Side-chain replacements in an antibody Fv directed at a cold-shock domain protein

The target was a cold-shock domain (CSD)-containing protein with the sequence: MPSYGMVKWFDGRKGFGFIEKEDGSGDVFVHFTDLVGDGYRSLQEGDKVKFEITNSPKGEKASQVERVL

The starting Fv, numbered sequentially along each chain, was: VH: QVQLQESGPGLVKPSETLSLTCTVSGGSITNSLWSWIRQPPGKGLEWIGYIYGPIFQNYNPSLKSRVTISVDTAKNQFSLNLNSVTAADTAVYYCARASMDRLGGSRTITGLDVWGQGTPVTVSS VL: DIVMTQSPLSLPVTPGEPASMSCRSSQSVLDSNGYNFLDWYLQKPGQSPQLLIYLNRPANSGVSDRFSGSGSGTNFTLKISRVEAEDVGVYYCMQNLSEDFTFGPGTKVDIK

Folding the sequences together gives this model.
Amino acid sequence: MPSYGMVKWFDGRKGFGFIEKEDGSGDVFVHFTDLVGDGYRSLQEGDKVKFEITNSPKGEKASQVERVL
Amino acid sequence: QVQLQESGPGLVKPSETLSLTCTVSGGSITNSLWSWIRQPPGKGLEWIGYIYGPIFQNYNPSLKSRVTISVDTAKNQFSLNLNSVTAADTAVYYCARASMDRLGGSRTITGLDVWGQGTPVTVSS
Amino acid sequence: DIVMTQSPLSLPVTPGEPASMSCRSSQSVLDSNGYNFLDWYLQKPGQSPQLLIYLNRPANSGVSDRFSGSGSGTNFTLKISRVEAEDVGVYYCMQNLSEDFTFGPGTKVDIK
């Protein structure tokens, strides 16, 4: 089951940011290497995205992150 | 108006864990990046790491195996733990805020704009 | 790893005269939009560091217009147009383009 959210901010220079989860459960970390797609791999504040949540010893992170309409 | 204050023991024995806390006043700890920096006696500044929220930390590669930075939002504090200390870890430790600015349509991390006064830590038996 | 170097390491100055110091990075800190991710900090004797310059520009209105940053990419200069006694201290450059912040070794400015 994919999760949905909106990009809260993304630092395109450092290649990371945070997604505000749609269900109100808080923010999740995203790194540019976890973005799906070709070409320019970045996000903009306000982008709507779908993603999978992966857990790590340091907390949640987003994977398979993809913009949606 | 944001102010930062370091606290913790000034003397730590070798091989033990150095634990410091930074208290944030005049602003909220949420939605900012918070950093630790140290300065050995008579030497330059060394960045230790930063944290944003409970899930994103980034550390100086030379210290990464021994360092943990954490946030306590309820207390408006963030902390440094440095394991297995030696005399080389003797330094003044500073906490600081990394500011964020909007550049060319995106938010980015910029300079360390607010600093604590620093707390000296000596590692000695 | 981006290595930062500064020269000179010690800079004796005379009040009223101009002064300048250099910072070099081992890799460019210029981003694709033309911003140089280079800061300058001043640590006065007995004090915490303070941000003077970020993005190679004055940090805010509280920083004297006597300080200016110039250069791009890998070579940067901090200039003080007229040195004052309160300018004594150690000046550090720092890059923040990469995920890791890296300070230079510092330039110690003292009155002759």
């Amino acid at each position: 089951m994919p999760s949905y959210g909106m990009v809260k901010w993304f630092d395109g220079r450092k290649g990371f940011g945070f997604i505000e989860k749609e269900d109100g459960s808080g923010d999740v970390f995203v790194h540019f290497t976890d973005l799906v797609g070709d070409g320019y791999r970045s996000l903009q504040e306000g982008d709507k995205v779908k993603f999978e949540i992966t857990n790590s010893p340091k907390g949640e992170k987003a994977s398979q992150v993809e913009r949606v309409l | 108006q944001v102010q930062l204050q370091e606290s913790g023991p000034g003397l730590v024995k070798p091989s033990e864990t150095l634990s410091l806390t930074c208290t944030v006043s005049g602003g909220s700890i949420t939605n900012s990046l918070w950093s630790w920096i140290r300065q050995p006696p008579g030497k330059g500044l060394e960045w230790i790491g930063y944290i944003y929220g409970p899930i994103f930390q980034n550390y100086n590669p030379s210290l990464k195996s021994r360092v943990t930075i954490s946030v306590d939002t309820a207390k408006n504090q963030f902390s440094l733990n440095l394991n297995s200390v030696t005399a080389a870890d003797t330094a003044v430790y500073y906490c600081a805020r990394a500011s964020m600015d909007r550049l060319g349509g995106s938010r980015t991390i910029t300079g360390l704009d607010v600093w604590g006064q620093g707390t000296p830590v000596t590692v000695s038996s | 790893d981006i290595v930062m170097t500064q020269s000179p390491l010690s800079l004796p100055v005379t009040p009223g005269e101009p002064a300048s110091m250099s910072c070099r990075s081992s890799q460019s800190v210029l981003d694709s939009n033309g911003y140089n991710f280079l800061d300058w900090y001043l640590q006065k004797p007995g004090q915490s560091p303070q941000l003077l310059i970020y993005l190679n520009r004055p940090a805010n209105s509280g920083v004297s217009d006597r300080f200016s940053g110039s250069g791009s990419g890998t070579n940067f200069t901090l200039k003080i147009s007229r040195v004052e006694a309160e300018d004594v201290g150690v000046y550090y450059c720092m890059q923040n383009l990469s995920e890791d912040f890296t300070f230079g070794p510092g330039t110690k400015v003292d009155i002759k």

All structures and effects on binding were computational predictions rather than measurements.

The first mutant combined heavy Tyr52→Arg, Pro54→His and Phe56→Pro in CDR-H2. Tyr52 had hydrogen-bonded to target Trp9 and packed against Trp9 and Phe18, Pro54 had grazed Lys58, and Phe56 had rested on Phe16, Phe18 and Phe29. Predicted binding fell sharply. The complex could not be modelled reliably, perhaps because aromatic packing had been lost, and the starting Fv remained the working design.

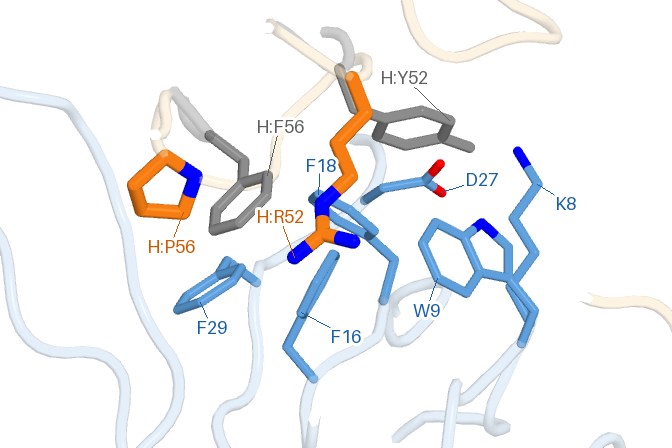
Heavy Tyr52→Arg and Phe56→Pro overlaid on the earlier pose near target Trp9, Phe16, Phe18 and Phe29, with old side chains gray, new ones orange and target residues blue. In every panel, a dashed line is a polar contact in that particular model; the text counts only contacts that most of the models share.

Heavy Ile109→Leu altered a CDR-H3 residue that packed on target Lys14 and Phe16 and hydrogen-bonded through its backbone to Asp11. For this mutant, the interface was predicted to bind worse. No dependable pose emerged, but since the two residues are isomers, side-chain shape probably mattered here beyond hydrophobicity.

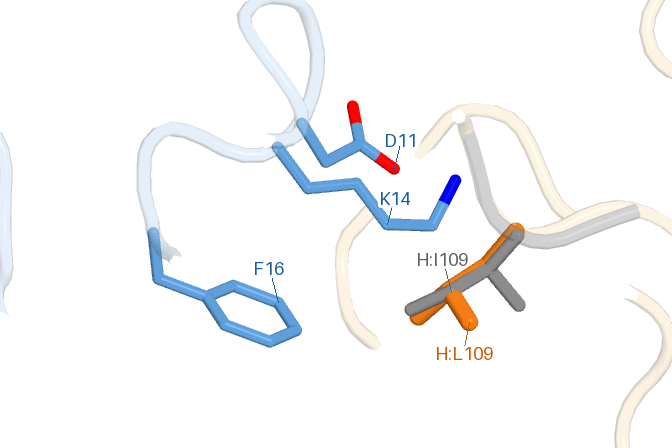
Heavy Ile109→Leu with target Asp11, Lys14 and Phe16.

Heavy Phe56→Ser removed the ring lying against target Phe16, Phe18 and Phe29. Next to the working design, the mutant was expected to bind less well. Its placement was uncertain; a small polar side chain may have left those rings exposed, with nothing to compensate.

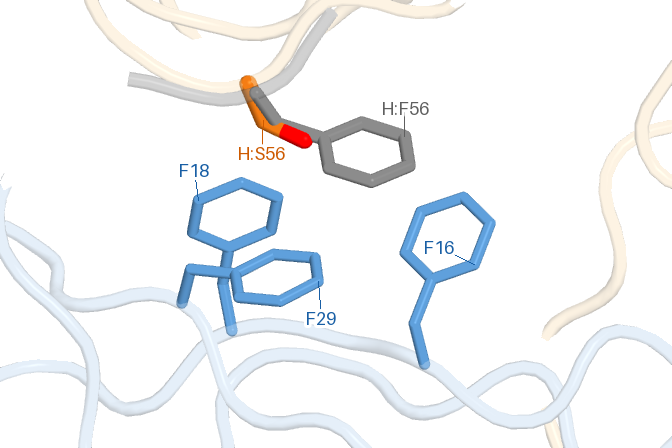
Heavy Phe56→Ser with target Phe16, Phe18 and Phe29.

Light Phe101→Trp enlarged a CDR-L3 residue that only brushed target Lys14. The predicted advantage lay with the working design. The mutant had no well-defined pose, and so marginal an original contact did not explain the loss.

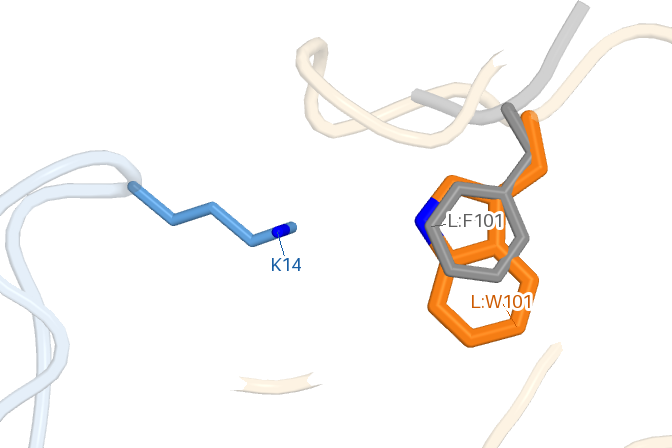
Light Phe101→Trp with target Lys14.

Heavy Phe56→Pro was next combined with heavy Tyr59→Pro and Arg107→Lys. Phe56 had covered the target's phenylalanines, Tyr59 had made no persistent contact, and Arg107 had packed on Trp9. Computed binding was roughly equivalent, and the working design was retained. Pro56 packed on target Lys58, Pro59 grazed it, and Lys107 stayed on Trp9. Heavy Gln57 now reached Phe29, heavy Thr108 met Arg13, and light Glu99 met Lys14. These contacts may have offset the missing ring, which was evidently dispensable in some settings.

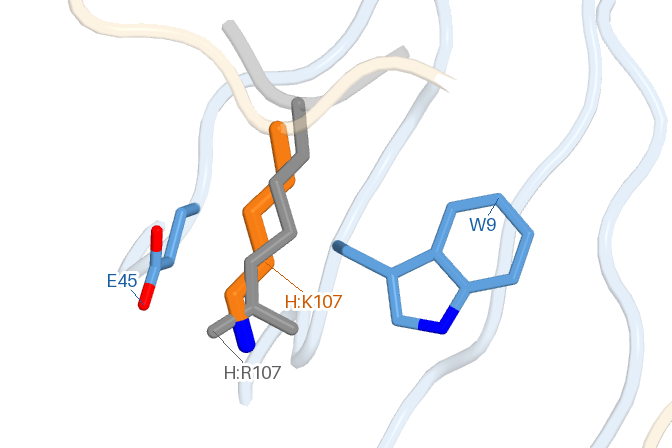
Heavy Arg107→Lys with target Trp9 and Glu45.

Another mutant carried heavy Ile55→Leu, Gln57→Ile and Ile109→Phe. Ile55 had packed on target Phe18 and Phe29, Gln57 had skimmed Lys58, and Ile109 had contacted Asp11, Lys14 and Phe16. Predicted binding rose, and this became the working design. Leu55 lay against Phe29 and Lys58, Ile57 remained peripheral, and heavy Phe56 gained Lys14. Phe109 lacked the backbone bond to Asp11 but added Trp9 to its packing partners. A ring spanning Trp9 and Phe16 plausibly helped, although no replacement was tested alone.

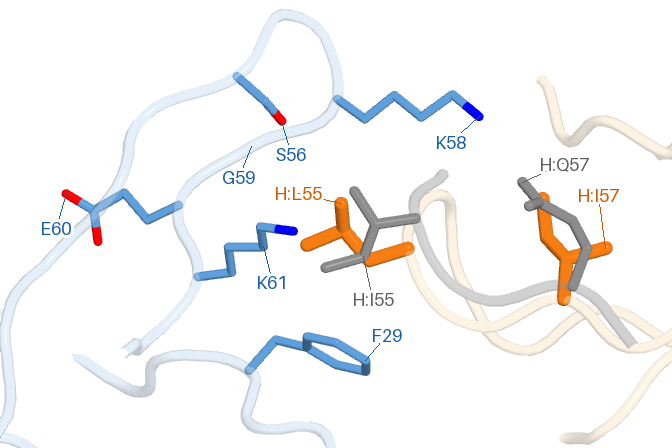
Heavy Ile55→Leu and Gln57→Ile near target Phe29 and Lys58, with the old binder overlaid on the new pose.

Heavy Tyr50→Phe and Arg107→Asn were then joined by light Phe101→Trp. Tyr50 had packed on target Lys14, Arg107 had lain on Trp9, and Phe101 had been at the fringe of Lys14. For this mutant, the interface was predicted to bind far worse. No trustworthy pose was obtained. Trp101 had already been unfavorable alone, and asparagine may have been too short to cover Trp9 as arginine and lysine had.

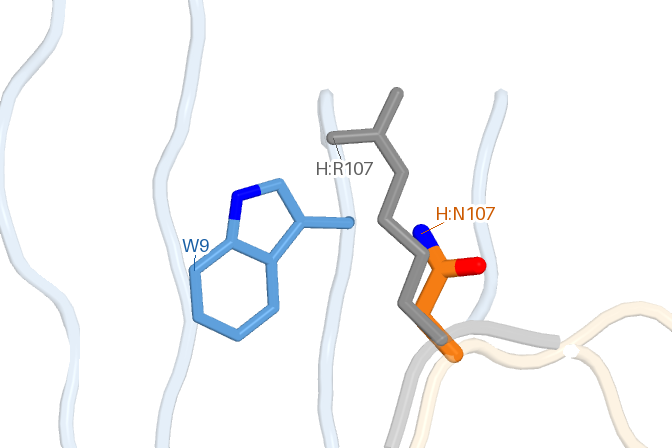
Heavy Arg107→Asn with target Trp9.

Heavy Phe56→Trp and Arg102→Lys were tested with light Phe101→Asp. Phe56 had by then packed on target Lys14, Phe16, Phe29 and His31, Arg102 had formed a salt bridge with Glu45, and Phe101 had grazed Lys14. Compared with the working design, the mutant was expected to bind worse. Asp101 paired with Lys14 and heavy Leu33 reached Phe16, but Lys102 scarcely met Glu45. Trp56 and light Asn96 lost their contacts with Lys14, and heavy Pro54 its packing on Lys58. The new salt bridge apparently could not repay these losses.

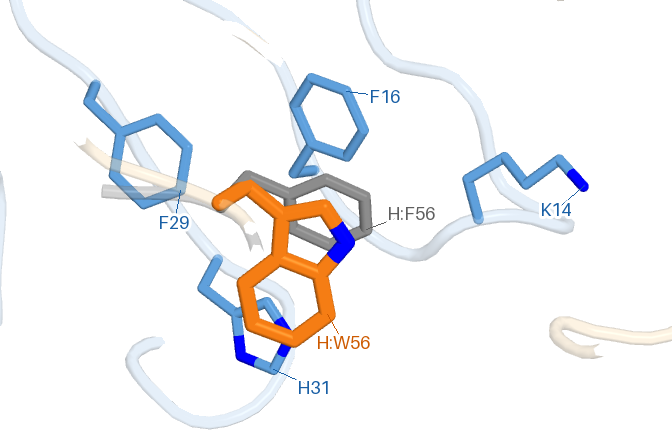
Heavy Phe56→Trp with target Lys14, Phe16, Phe29 and His31.

Light Phe37→Trp changed a CDR-L1 ring that packed on target Arg13. The predicted advantage went to the mutant by a wide margin, and it became the working design. Trp37 kept the same partner, and its broader, electron-rich indole probably made a better cation–π surface for the arginine. Heavy Arg107 also gained a hydrogen bond to the Lys8 backbone and a salt bridge with Glu45, while heavy Phe109 packed on Asp11, suggesting that CDR-H3 had settled more closely.

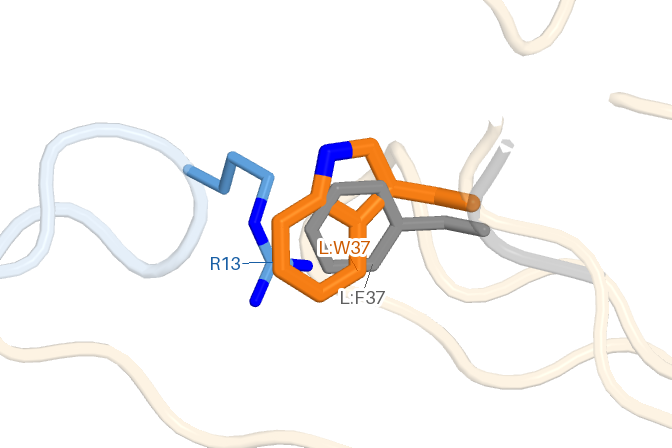
Light Phe37→Trp with target Arg13.

Heavy Tyr52→Arg, Ile57→Trp and Thr108→Ile followed. Tyr52 had packed on target Trp9, Phe16 and Phe18, Ile57 had brushed Lys58, and Thr108 had hydrogen-bonded to Asp11 and Arg13. Computed binding was much weaker than that of the working design. The model settled on no clear arrangement. As in the first mutant, suspicion fell on exchanging the central tyrosine for a charge, though other replacements accompanied it both times.

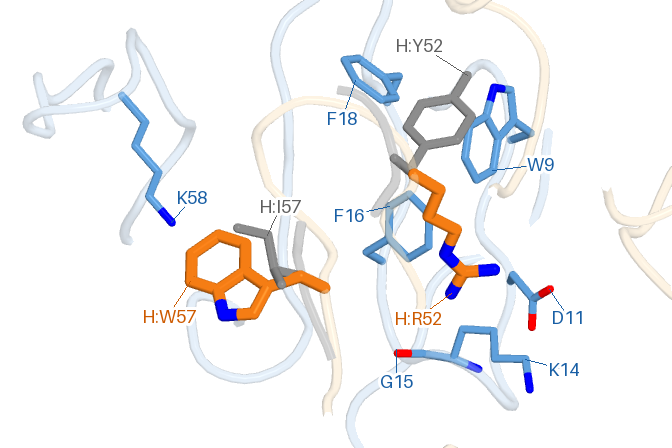
Heavy Tyr52→Arg and Ile57→Trp overlaid on the earlier pose near target Trp9, Phe16, Phe18 and Lys58.

Heavy Phe56→Tyr and Thr108→Glu were combined with light Phe101→Asp. Phe56 had rested on target Lys14, Phe16, Phe29 and His31, Thr108 had bonded to Asp11 and Arg13, and Phe101 had lain just within reach of Lys14. Predicted binding went down. Tyr56 gave up His31 and bonded to the Lys14 backbone, and other heavy-chain residues also closed on Lys14, but Asp101 remained marginal. Glu108 formed a salt bridge with Arg13 while sitting near the like charge of Asp11. That repulsion may have contributed, as may the hydrogen bonds lost from heavy Arg107 to Lys8 and from light Asn96 to Arg13 and Lys14.

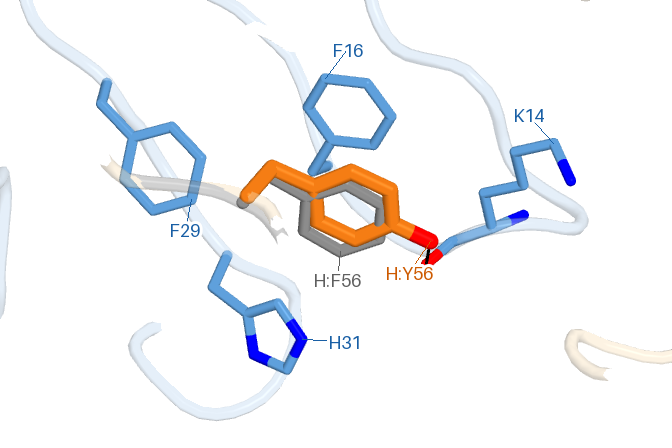
Heavy Phe56→Tyr with target Lys14, Phe16, Phe29 and His31.

A further mutant carried heavy Leu55→Tyr, Ser106→Gln and Thr108→Leu. Leu55 had packed on target Phe29, Lys58 and Gly59, Ser106 had grazed Gln44, and Thr108 had hydrogen-bonded to Asp11 and Arg13. Its interface was predicted to bind better, and it became the working design. Tyr55 packed on Phe18 and Phe29, while the longer Gln106 lay along Gln44 and bonded to the Glu45 backbone. Leu108 packed on Asp11, and heavy Phe56 left Lys14. Added aromatic contact and reach probably outweighed the lost threonine bonds, but individual contributions were unresolved.

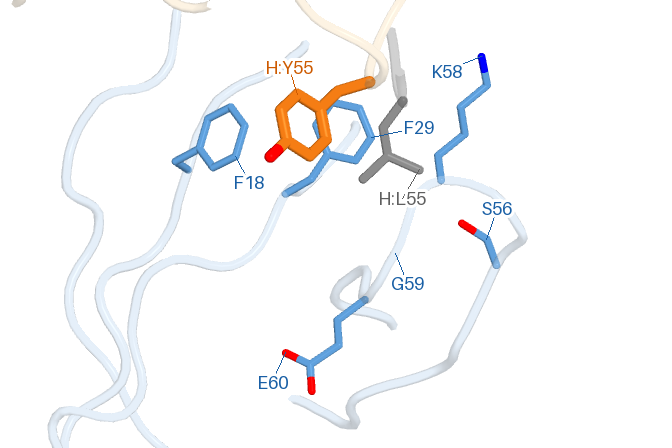
Heavy Leu55→Tyr near target Phe18, Phe29 and Lys58.

Heavy Ala98→Ser altered a CDR-H3 position with no lasting target contact. The mutant was expected to bind about as well as the working design, which was kept. Serine likewise stayed clear of the target, so its hydroxyl presumably had little effect on the interface.

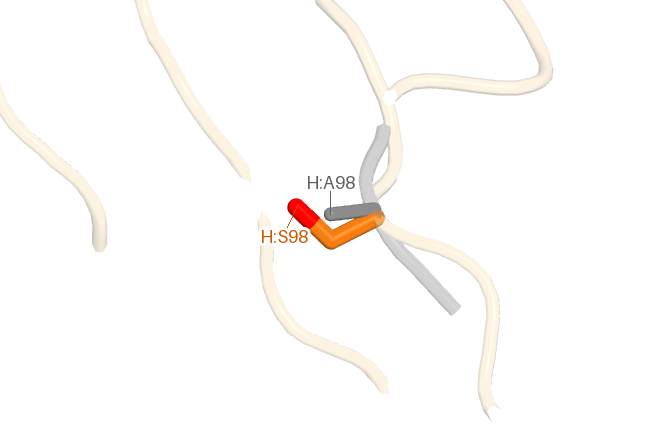
Heavy Ala98→Ser, with no target residue close enough to be drawn.

Heavy Tyr55→Arg, Arg102→Trp and Leu108→Asn replaced, respectively, the ring on target Phe18 and Phe29, the salt bridge to Glu45 and the packing on Asp11. The prediction strongly favored the working design. Arg55 retained only Phe29, Trp102 packed on Trp9 and Glu45, and Asn108 hydrogen-bonded to Arg13. Heavy Gln106 and Arg107 lost their bonds to the target backbone. Extra packing on Trp9 and Lys14 seemingly could not replace these polar links and the cover over Phe18.

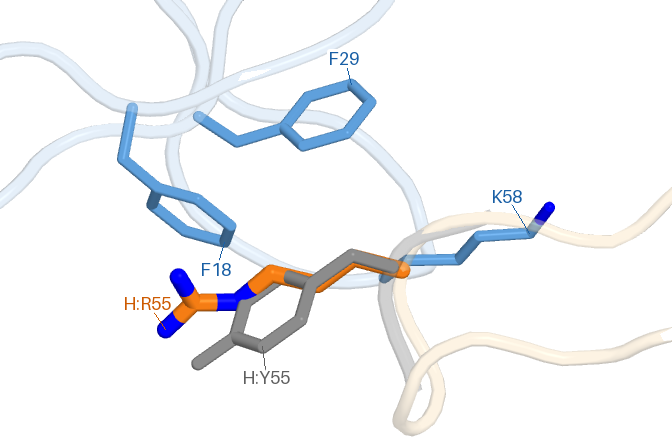
Heavy Tyr55→Arg with target Phe18, Phe29 and Lys58.

Heavy Tyr52→Asp changed only the residue lying against target Trp9, Phe16 and Phe18. Computed binding was far weaker. Aspartate reached Phe16 alone, probably leaving the other rings uncovered while placing a charge on a nonpolar surface. This isolated result supported the earlier suspicion that Tyr52 was central.

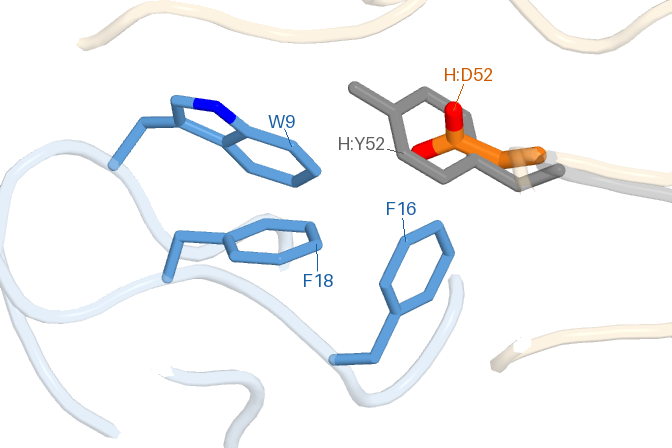
Heavy Tyr52→Asp with target Trp9, Phe16 and Phe18.

Heavy Pro54→Glu and Phe109→Met were tested with light Ser98→Thr. Pro54 had skimmed target Lys58, and Ser98 had bonded through its backbone to Lys14. Phe109 had packed on Trp9, Asp11 and Phe16, with backbone bonds to Asp11 and Arg13. Predicted binding declined. Glu54 formed no salt bridge, Thr98 and Met109 preserved the backbone bonds, and Met109 exchanged packing on Asp11 for Lys14. Heavy Leu33 left Phe16, and heavy Arg107 traded its Lys8 bond for packing on Trp9. Flexible methionine may have supported the loop less well than a ring, though its effect was not isolated.

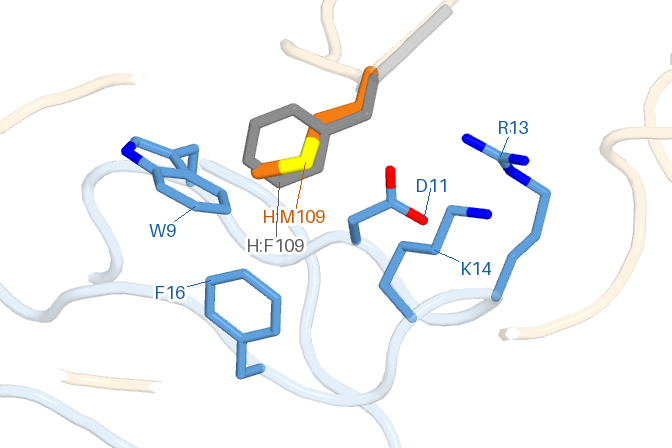
Heavy Phe109→Met with target Trp9, Asp11, Arg13, Lys14 and Phe16.

Heavy Leu33→Lys, Tyr55→Val and Arg102→Asn altered a CDR-H1 contact with target Phe16, the packing on Phe18 and Phe29, and the salt bridge to Glu45. For this mutant, the interface was predicted to bind much worse. Its pose could not be established. A charge beside Phe16, a smaller side chain over the rings and the loss of the ion pair could each have contributed.

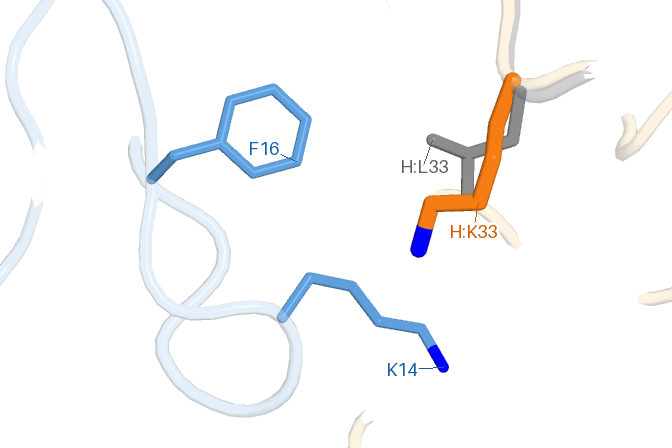
Heavy Leu33→Lys overlaid on the earlier pose near target Lys14 and Phe16.

The best design overall therefore carried heavy Ile55→Tyr, Gln57→Ile, Ser106→Gln, Thr108→Leu and Ile109→Phe, together with light Phe37→Trp. It was predicted to bind far better than the starting Fv, through a confidently modelled interface. Its sequence was: VH: QVQLQESGPGLVKPSETLSLTCTVSGGSITNSLWSWIRQPPGKGLEWIGYIYGPYFINYNPSLKSRVTISVDTAKNQFSLNLNSVTAADTAVYYCARASMDRLGGQRLFTGLDVWGQGTPVTVSS VL: DIVMTQSPLSLPVTPGEPASMSCRSSQSVLDSNGYNWLDWYLQKPGQSPQLLIYLNRPANSGVSDRFSGSGSGTNFTLKISRVEAEDVGVYYCMQNLSEDFTFGPGTKVDIK

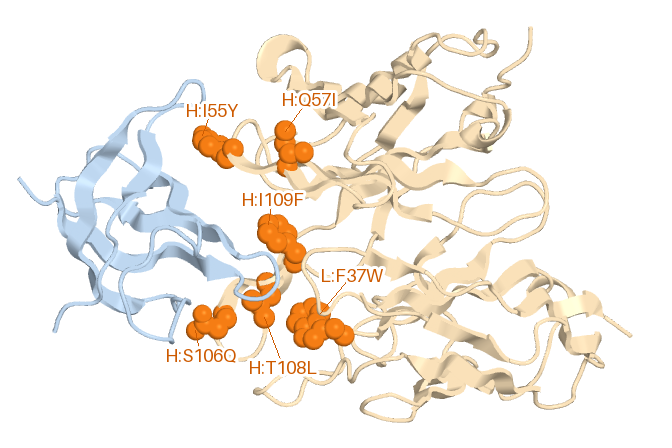
The final complex, with the target pale blue, the binder pale orange and side chains differing from the start as orange spheres.

Taken together, the predictions favored covering the target's aromatic strand face, formed by Trp9, Phe16, Phe18 and Phe29, with rings at heavy 52, 55, 56 and 109, supported by heavy Leu33 and Met100. Tyr52 had the firmest evidence among these, whereas Phe56 could be spared in one combination. Target Arg13 was best served by tryptophan at light 37, the only improvement traced to a single replacement, and light Asn96 and Ser98 supplied hydrogen bonds in the same Arg13–Lys14 loop. Around target Gln44 and Glu45, the predictions favored long polar or basic side chains, namely heavy Arg102, Gln106 and Arg107. Uncharged leucine suited heavy 108 beside target Asp11.

The predictions disfavored charges against the aromatic face, an acid beside Asp11, leucine at heavy 109 and tryptophan at light 101. Every mutant that replaced heavy Arg102 also fared worse, although that position and several of the others were changed only in combination. New contacts were generally a poor exchange when they came at the cost of the existing links to Glu45 and the Lys8 backbone.